# Binder variants against a Bacteroidota glyoxalase-superfamily protein

The target is a Glyoxalase/Bleomycin resistance protein/Dioxygenase superfamily protein from Bacteroidota; the chain shown may be one domain of it.

Target sequence: MTINHLNLPVSNVAEATTFFESHFDFKCLETKGDNMIAVLRNPADFTLVLMSSKMNRNENTTYPDAFHIGFILDSTEKVNETFSKLKAGGIQLEREPQKIRDSFGFYFYFGELFIEVAHYLD

Starting binder, the first reference: SAELMKKLQGQDLKGNYGAAAFFIAEFTKYAFGEEVSEEDADVLKEFVEVGKQLDENKTPELQEKYNDLHDQWKQMIFRILLN

A model of the two together, with the target as the first chain:
Amino acid sequence: MTINHLNLPVSNVAEATTFFESHFDFKCLETKGDNMIAVLRNPADFTLVLMSSKMNRNENTTYPDAFHIGFILDSTEKVNETFSKLKAGGIQLEREPQKIRDSFGFYFYFGELFIEVAHYLD
Amino acid sequence: SAELMKKLQGQDLKGNYGAAAFFIAEFTKYAFGEEVSEEDADVLKEFVEVGKQLDENKTPELQEKYNDLHDQWKQMIFRILLN
Repeated sequence: MTINHLNLPVSNVAEATTFFESHFDFKCLETKGDNMIAVLRNPADFTLVLMSSKMNRNENTTYPDAFHIGFILDSTEKVNETFSKLKAGGIQLEREPQKIRDSFGFYFYFGELFIEVAHYLD
Repeated sequence: SAELMKKLQGQDLKGNYGAAAFFIAEFTKYAFGEEVSEEDADVLKEFVEVGKQLDENKTPELQEKYNDLHDQWKQMIFRILLN
């Protein structure tokens, strides 16, 4: 059993679509309702549905405090490469990738979304 | 219509359950059209009505019913999107 998909509410679907396509190897397969919903898929066949937070109950745009998503990469080199590409793309990055116990990585915010990028060390 | 969707997207729907449900119902019809069954359309109609009632009189019972209809809407959308 695996997690097949994630529905992720975002404040701006078009902006989030561009972000995930540019930095995390997703491809937008379709959009609905003038970019109120976008269906993205990556090479691992994982489906990411981006949905406007305007359709949340109470129009809430905040995530629970501990909520985040993580991208696990094949090497420390790929982690550093991803950091450099995000920085070049204008993403606010506070700390360089660093080793923490059995991982090497970093965290950052895209809007209110907390994102982890890491490589698990052997 | 596209014009209605643009107008609704520009609204501040916070604290207005009827307007939020109406937006969701109209969005669903606009974005999915014929994929919305008659049974699904009935759920959307009830969702709008309960949203309006909740605006008029905020009770735990109406809030629970509104939340349940919102959950039914999400299940409807994900069945359409992922199949």

Every structure here is a computed model, and each verdict on binding is read from those models and the scores of their interfaces, not from an experiment.

## 1. K14I and L82Q

Together, K14I and L82Q may render the binder less potent at binding the target than the reference, which stays in place. Binder Lys14 sits in the loop after helix 1, where its backbone hydrogen-bonds to target Glu59. Ile14 loses that bond and only grazes target Asn58, and the neighboring backbone bond from binder Leu13 to Glu59 goes too. In helix 4, binder Leu82 packs against target His5, while Gln82 hardly reaches it. A likely reason is the weaker hold on Glu59, though the pair can't be separated.

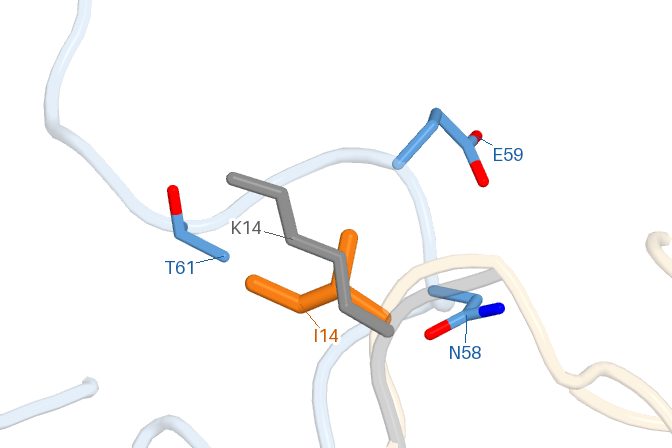
Close-up of K14I, with the old side chain in gray, the new one in orange and target residues Asn58, Glu59 and Thr61 in blue. In every panel, a dashed line is a polar contact in that particular model; the text follows the consensus of the predictions, so the two can differ.

## 2. F23Q

For F23Q, predicted binding to the target is lower, and the reference is kept. Binder Phe23 lies in helix 2, packed against target Met36, Lys54 and Met55. Gln23 makes no lasting contact with the target. Nearby, binder Gln11 loses its backbone hydrogen bond to Lys54, Ile24 its packing on Met55, and Tyr30 its packing on Asp34. Glutamine is polar and lacks an aromatic ring, so it is probably a poor partner for the two methionines.

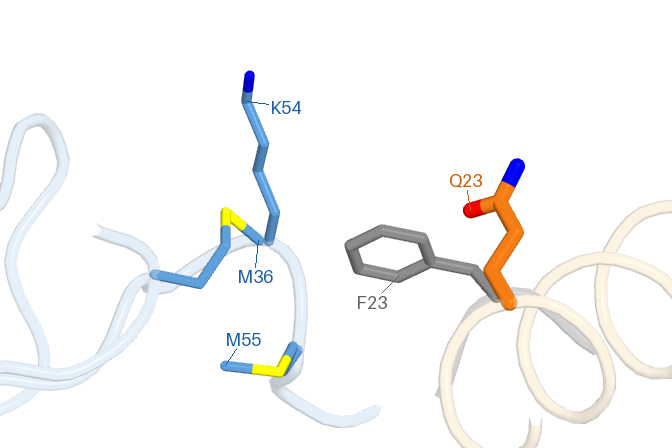
Close-up of F23Q beside target residues Met36, Lys54 and Met55.

## 3. K74Q

Our model suggests that K74Q strongly hinders recognition of the target, so the reference doesn't change. Binder Lys74, in helix 4, lies close to target Arg57, which carries the same positive charge. Removing that charge might be expected to help. Instead, the variant is no longer placed reliably on the target, so there are no trustworthy new contacts to read. The old contacts don't explain so large a drop.

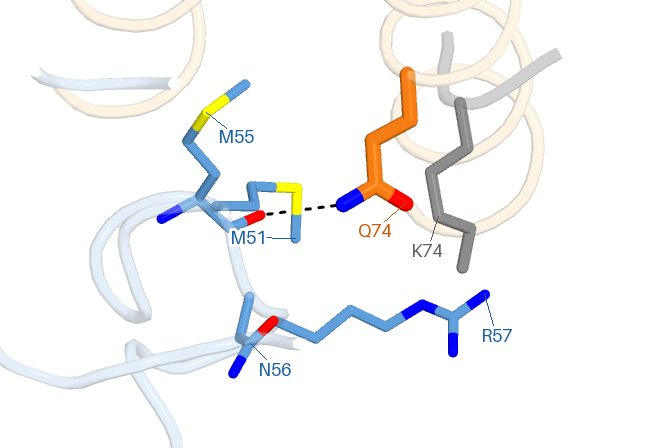
Close-up of K74Q beside target residues Met51, Met55, Asn56 and Arg57.

## 4. F27E

F27E may render the binder far less potent at binding the target, and the reference stands. Binder Phe27 is in the middle of helix 2, packed against target Gly33, Met36, Ile37 and Met55. With Glu27, the model gives no dependable placement of the binder. The mutation puts a negative charge where a large aromatic ring had met mostly nonpolar side chains, which probably accounts for much of the loss.

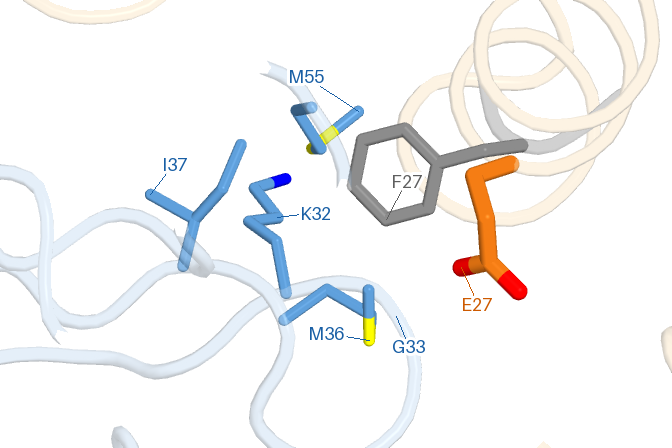
Close-up of F27E beside target residues Lys32, Gly33, Met36, Ile37 and Met55.

## 5. A20H

For A20H, predicted binding to the target is higher, and this variant becomes the reference. Binder Ala20, in helix 2, has no steady contact with the target. The side chain of His20 hydrogen-bonds to the backbone of target Lys54 and packs against Met55 and Glu59, while binder Gly15 gains a backbone hydrogen bond to Asn58. There are costs: Ile24 no longer packs on Met55, and binder Asp71 loses its salt bridge with Arg57. The larger, polar histidine probably pays for these by filling space that alanine left unused.

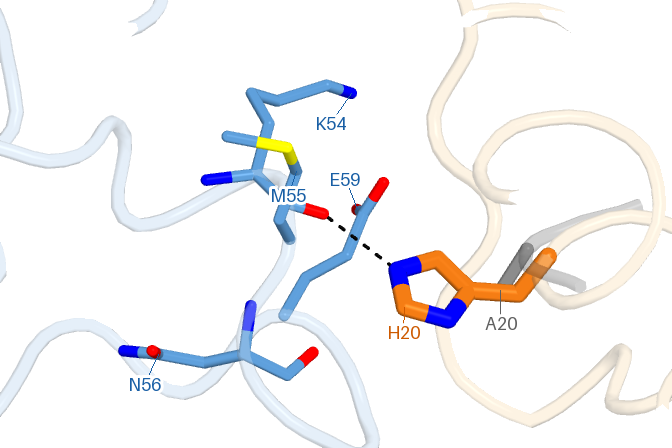
Close-up of A20H beside target residues Lys54, Met55, Asn56 and Glu59.

## 6. H20R and H70Q

Our model suggests that H20R and H70Q together hinder recognition of the target, so the A20H design remains the reference. In helix 2, Arg20 trades the contacts of His20 for a side-chain hydrogen bond to the backbone of target Met55 and packing on Arg57. In helix 4, binder His70 hydrogen-bonds to the backbone of Met55 and packs on Asn56 and Arg57; Gln70 just brushes Arg57. The backbone bond from Gly15 to Asn58 also disappears. Arg20 now sits against another positive charge, a plausible handicap, but the loss at position 70 may matter as much.

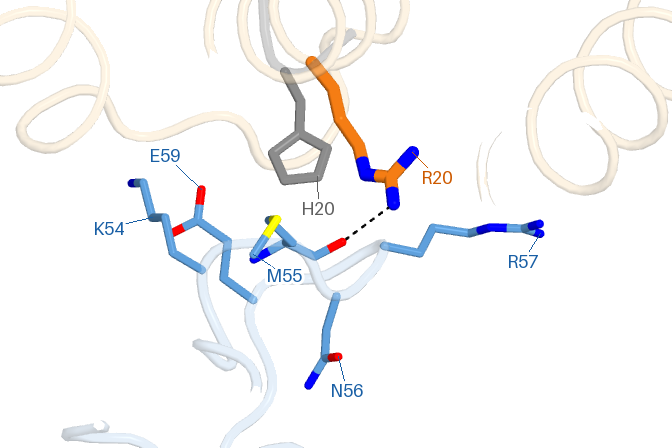
Close-up of H20R beside target residues Lys54, Met55, Asn56, Arg57 and Glu59.

## 7. K14L and Y30R

K14L and Y30R together may render the binder less potent at binding the target, and the reference is unchanged. In the loop, binder Lys14 packs on target Glu59, whereas Leu14 finds no steady partner. In helix 2, binder Tyr30 packs on target Gly33 and Asp34 and hydrogen-bonds to Asp34; Arg30 keeps none of this, despite a charge opposite to that of Asp34. Contacts from binder Gln9, Gln11 and Leu13 vanish as well. Opposite charge alone evidently doesn't secure a contact in the model, and the two mutations can't be ranked.

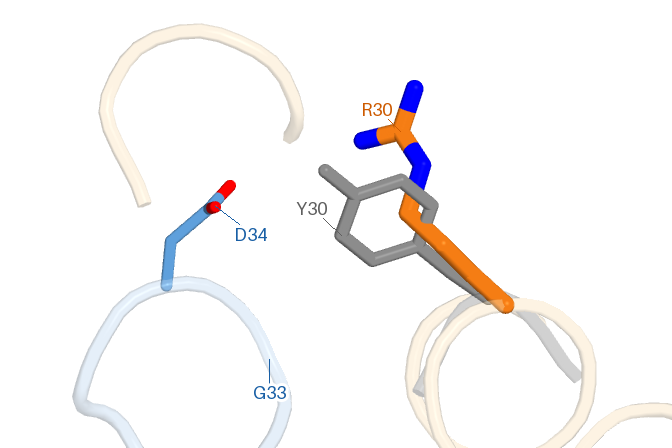
Close-up of Y30R beside target residues Gly33 and Asp34.

## 8. F23N and F27G

For F23N with F27G, predicted binding to the target is much lower, so the reference holds. Both positions are in helix 2. Binder Phe23 packs on target Lys54 and Met55, and Phe27 on Gly33, Met36, Ile37 and Met55. The variant has no dependable placement on the target. Two aromatic rings give way to a small polar side chain and to none at all, so loss of nonpolar surface is the likely cause, with the shares unknown.

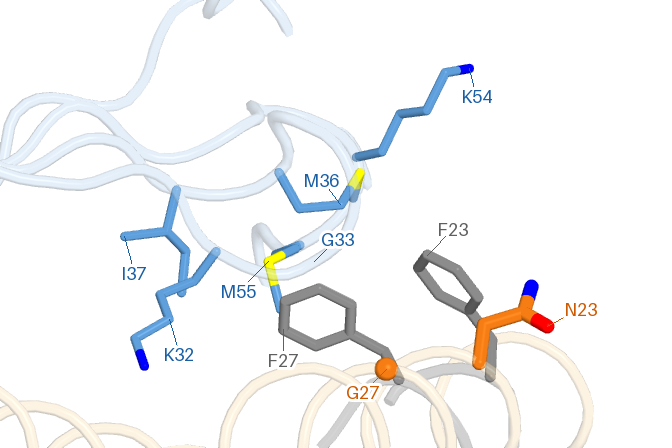
Close-up of F23N and F27G beside target residues Lys32, Gly33, Met36, Ile37, Lys54 and Met55.

## 9. Q9Y

Our model suggests that Q9Y enhances recognition of the target, and the variant becomes the new reference. Binder Gln9, in helix 1, packs on target Met36 and makes a backbone hydrogen bond to Lys54. Tyr9 gives up the bond to Lys54 but keeps Met36. Its side chain also hydrogen-bonds to the backbone of Gly33 and to Asp34, and packs on Asp34. Tyrosine probably suits this spot because it offers both a ring for methionine and a hydroxyl for polar partners.

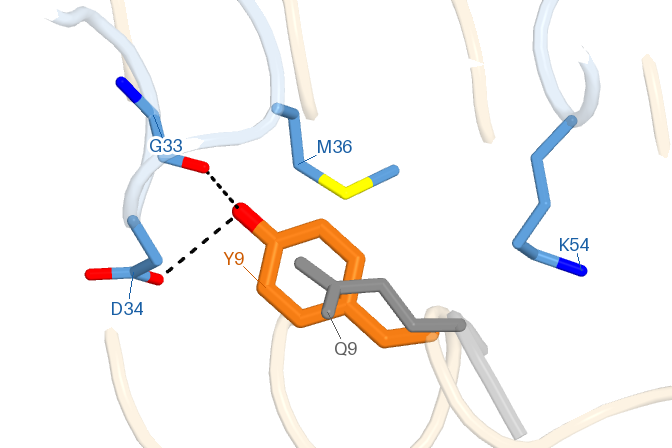
Close-up of Q9Y beside target residues Gly33, Asp34, Met36 and Lys54.

## 10. D12N

D12N may render the binder less potent at binding the target, and the Q9Y design stays the reference. Binder Asp12, in the loop, lies near target Glu59, a residue of like charge. Asn12 removes that repulsion but makes only slight contact with Glu59. Elsewhere, His20 gains packing on target Arg57, while binder Asn67 loses its hydrogen bond to the same residue. Relieving the clash of charges would be expected to help, so the contacts leave this result largely unexplained.

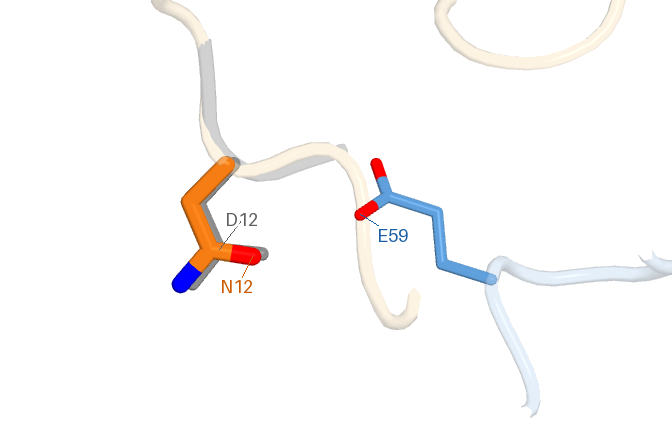
Close-up of D12N beside target residue Glu59.

## 11. F27H and H70D

For F27H with H70D, predicted binding to the target is much lower, and the reference is retained. In helix 2, His27 keeps the packing on target Met36 but loses Gly33, Ile37 and Met55. In helix 4, Asp70 forms a salt bridge with target Arg57, yet the hydrogen bond from His70 to the backbone of Met55 is gone. Binder Asp71 also gains a salt bridge with Arg57. The new charge pairs don't rescue the variant; the smaller, more polar ring at position 27 is a probable contributor.

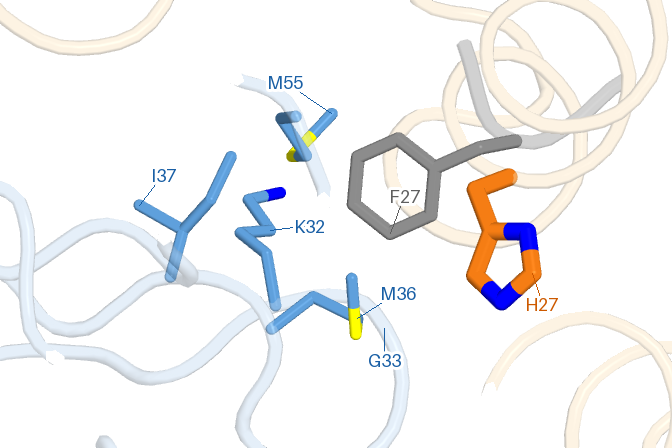
Close-up of F27H beside target residues Lys32, Gly33, Met36, Ile37 and Met55.

## 12. F32I and L82T

Our model suggests that F32I and L82T together strongly hinder recognition of the target, leaving the reference as it was. Binder Phe32, in helix 2, packs on target Lys32 and Ile37; Ile32 retains only Lys32. In helix 4, Thr82 still packs on target His5, as Leu82 does. The salt bridge between binder Glu35 and target Lys32 is lost. Isoleucine is nonpolar but has no ring and is smaller than phenylalanine, which may explain the lost reach to Ile37. The listed changes look modest for so large a fall.

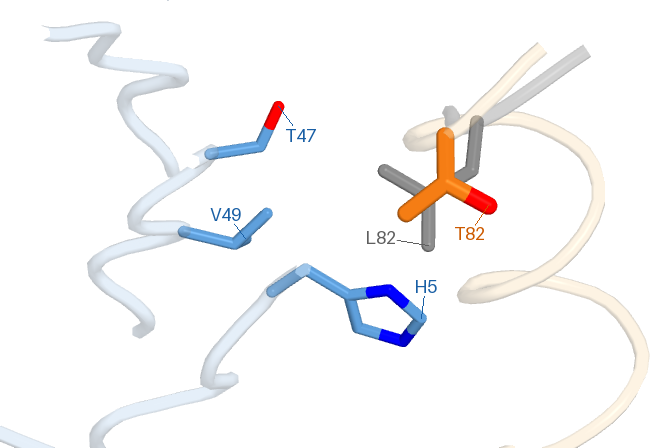
Close-up of L82T beside target residues His5, Thr47 and Val49.

## 13. H20V and F27A

H20V and F27A together may render the binder far less potent at binding the target, and the reference remains. In helix 2, His20 hydrogen-bonds through its side chain to the backbone of target Lys54 and Asn56, and packs on Met55 and Glu59. Val20 can't form such bonds and only skims Asn56, Arg57 and Asn58. Ala27 retains faint contact with Met36 and Met55, and Tyr9 loses its bonds to Gly33 and Asp34. Both replacements are smaller, so lost contact area is a reasonable explanation.

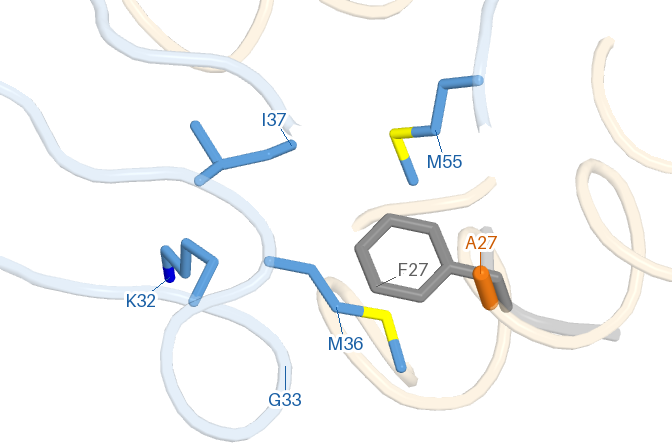
Close-up of F27A beside target residues Lys32, Gly33, Met36, Ile37 and Met55.

## 14. L13M and N67P

For L13M with N67P, predicted binding to the target is much lower, so the reference persists. Binder Leu13, in the loop, holds target Glu59 through a backbone hydrogen bond. Binder Asn67, in helix 4, hydrogen-bonds to target Arg57 and packs on it. The variant can't be placed dependably. Proline often disturbs a helix and can't replace asparagine's polar side chain, so N67P is the likelier culprit, but nothing here isolates it.

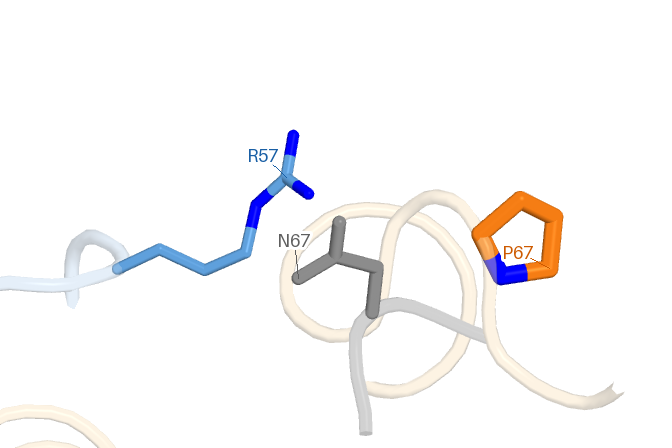
Close-up of N67P, with the variant laid onto the earlier design's pose, beside target residue Arg57.

## 15. G15E and F78Y

Our model suggests that G15E and F78Y together hinder recognition of the target, and the reference carries on. In the loop, Glu15 keeps the backbone hydrogen bond that Gly15 makes to target Asn58. In helix 4, Tyr78 keeps Phe78's packing on target Asn7 and adds a hydrogen bond to it. Other contacts appear around Met51, Met55 and Arg57, while Tyr9 loses its bond to Asp34. On contacts alone this looks favorable, so the lower prediction isn't clearly explained.

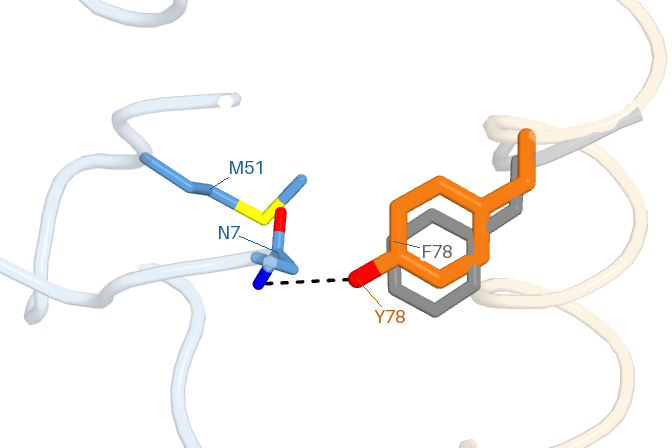
Close-up of F78Y beside target residues Asn7 and Met51.

## 16. Y9F and I24H

Y9F and I24H together may render the binder far less potent at binding the target, so the reference stays. In helix 1, Phe9 still packs on target Met36 and adds Lys54, but loses the hydrogen bonds of Tyr9 to Gly33 and Asp34. In helix 2, His24 gains packing on Met55 and a side-chain hydrogen bond to its backbone, while neighboring His20 loses its bonds to the backbone of Lys54 and Asn56. The missing hydroxyl at position 9 is one plausible cause; I24H may be another.

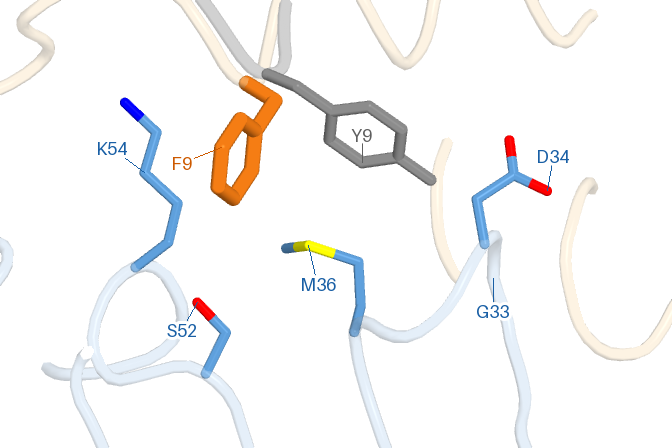
Close-up of Y9F beside target residues Gly33, Asp34, Met36, Ser52 and Lys54.

## 17. K74M and F78Q

For K74M with F78Q, predicted binding to the target is higher, and this variant becomes the reference. Both positions are in helix 4. Neither Lys74 nor Met74 has a steady contact with the target, and Gln78 exchanges Phe78's packing on target Asn7 for a light touch on His5. The one clear gain is binder Trp73 packing on Met51. Methionine's nonpolar side chain may suit the nearby methionines better than a charge does, but the contacts explain little, and the credit can't be divided.

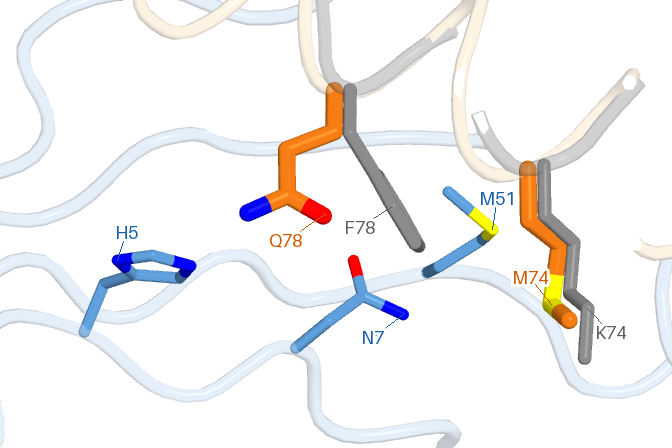
Close-up of K74M and F78Q beside target residues His5, Asn7 and Met51.

## 18. Q11E

Our model suggests that Q11E does not noticeably affect recognition of the target, so the reference is not replaced. Binder Gln11, in the loop, makes a backbone hydrogen bond to target Lys54, and Glu11 makes the same one. Because the contact comes from the backbone, the swap of side chain probably matters little, even with a new negative charge.

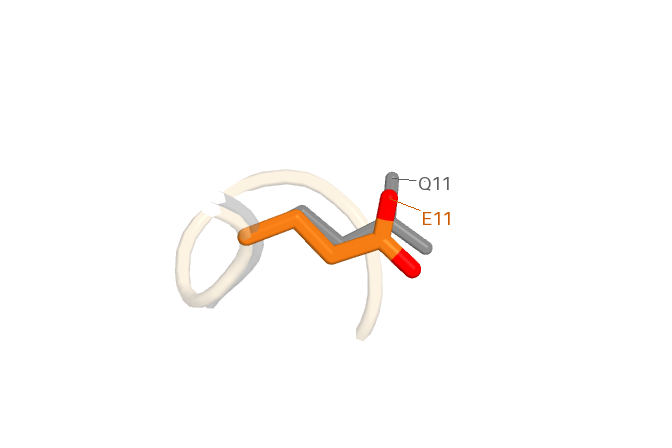
Close-up of Q11E, where no target residue is close enough to be drawn.

## 19. L13H and D40L

L13H and D40L together may render the binder more potent at binding the target, and the variant becomes the reference. In the loop, Leu13's backbone hydrogen bond to target Glu59 is replaced by a side-chain hydrogen bond from His13, which also packs on Glu59. Position 40, in helix 3, has no steady contact before or after. Binder Leu81 gains packing on Lys32 and Leu82 on Thr47, while His20 loses Met55 and Trp73 loses Met51. A polar ring is a sensible match for Glu59, though D40L may contribute indirectly.

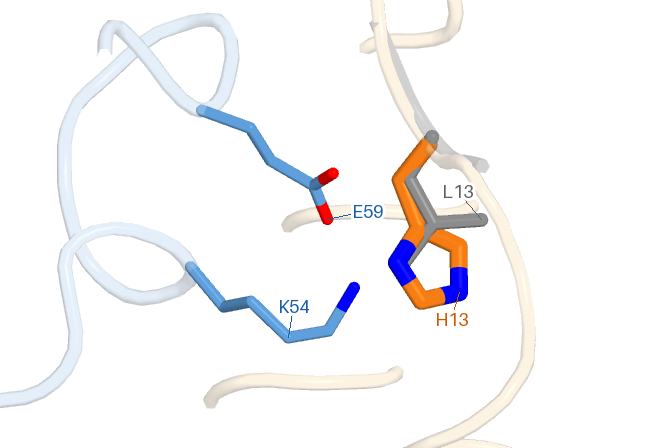
Close-up of L13H beside target residues Lys54 and Glu59.

The best design overall is this last reference, carrying Q9Y, L13H, A20H, D40L, K74M and F78Q. It is predicted to bind far better than the starting binder.

Final binder sequence: SAELMKKLYGQDHKGNYGAHAFFIAEFTKYAFGEEVSEELADVLKEFVEVGKQLDENKTPELQEKYNDLHDQWMQMIQRILLN

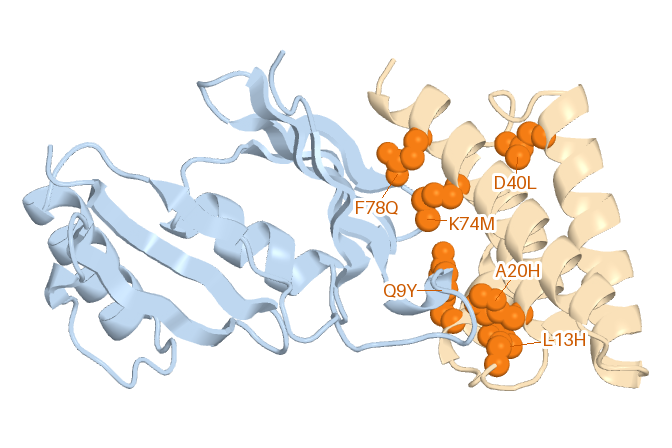
The whole final complex, with the target in pale blue, the binder in pale orange and the side chains that differ from the start as orange spheres.

## What this target wants from a binder

The predictions favor a nonpolar, aromatic core on helix 2. Phe27 is its clearest anchor, against target Gly33, Met36, Ile37 and Met55: glutamate alone is heavily penalized there, and glycine, histidine and alanine all fare badly in pairs. Phe23 should also stay aromatic, since glutamine alone weakens the prediction. Keeping Phe32 is the safer choice, on paired evidence only.

Around that core, the predictions favor side chains that combine bulk with hydrogen bonding. Tyr9 serves Gly33, Asp34 and Met36, and His20 reaches the backbone of Lys54 and Asn56; each helped when introduced alone. Tyr30, His13 and His70 fit the same pattern, less certainly, because their tests came with other mutations.

In the loop facing Glu59, Asp12 is better kept than changed to asparagine, for reasons the contacts don't show. Position 11 tolerates glutamate. On helix 4, avoid glutamine at position 74; methionine there is supported only alongside Gln78. Proline at position 67 is a risk.

Finally, don't chase charge pairs with Arg57 for their own sake. Salt bridges to it appear in several weaker variants, and one vanishes in a stronger one.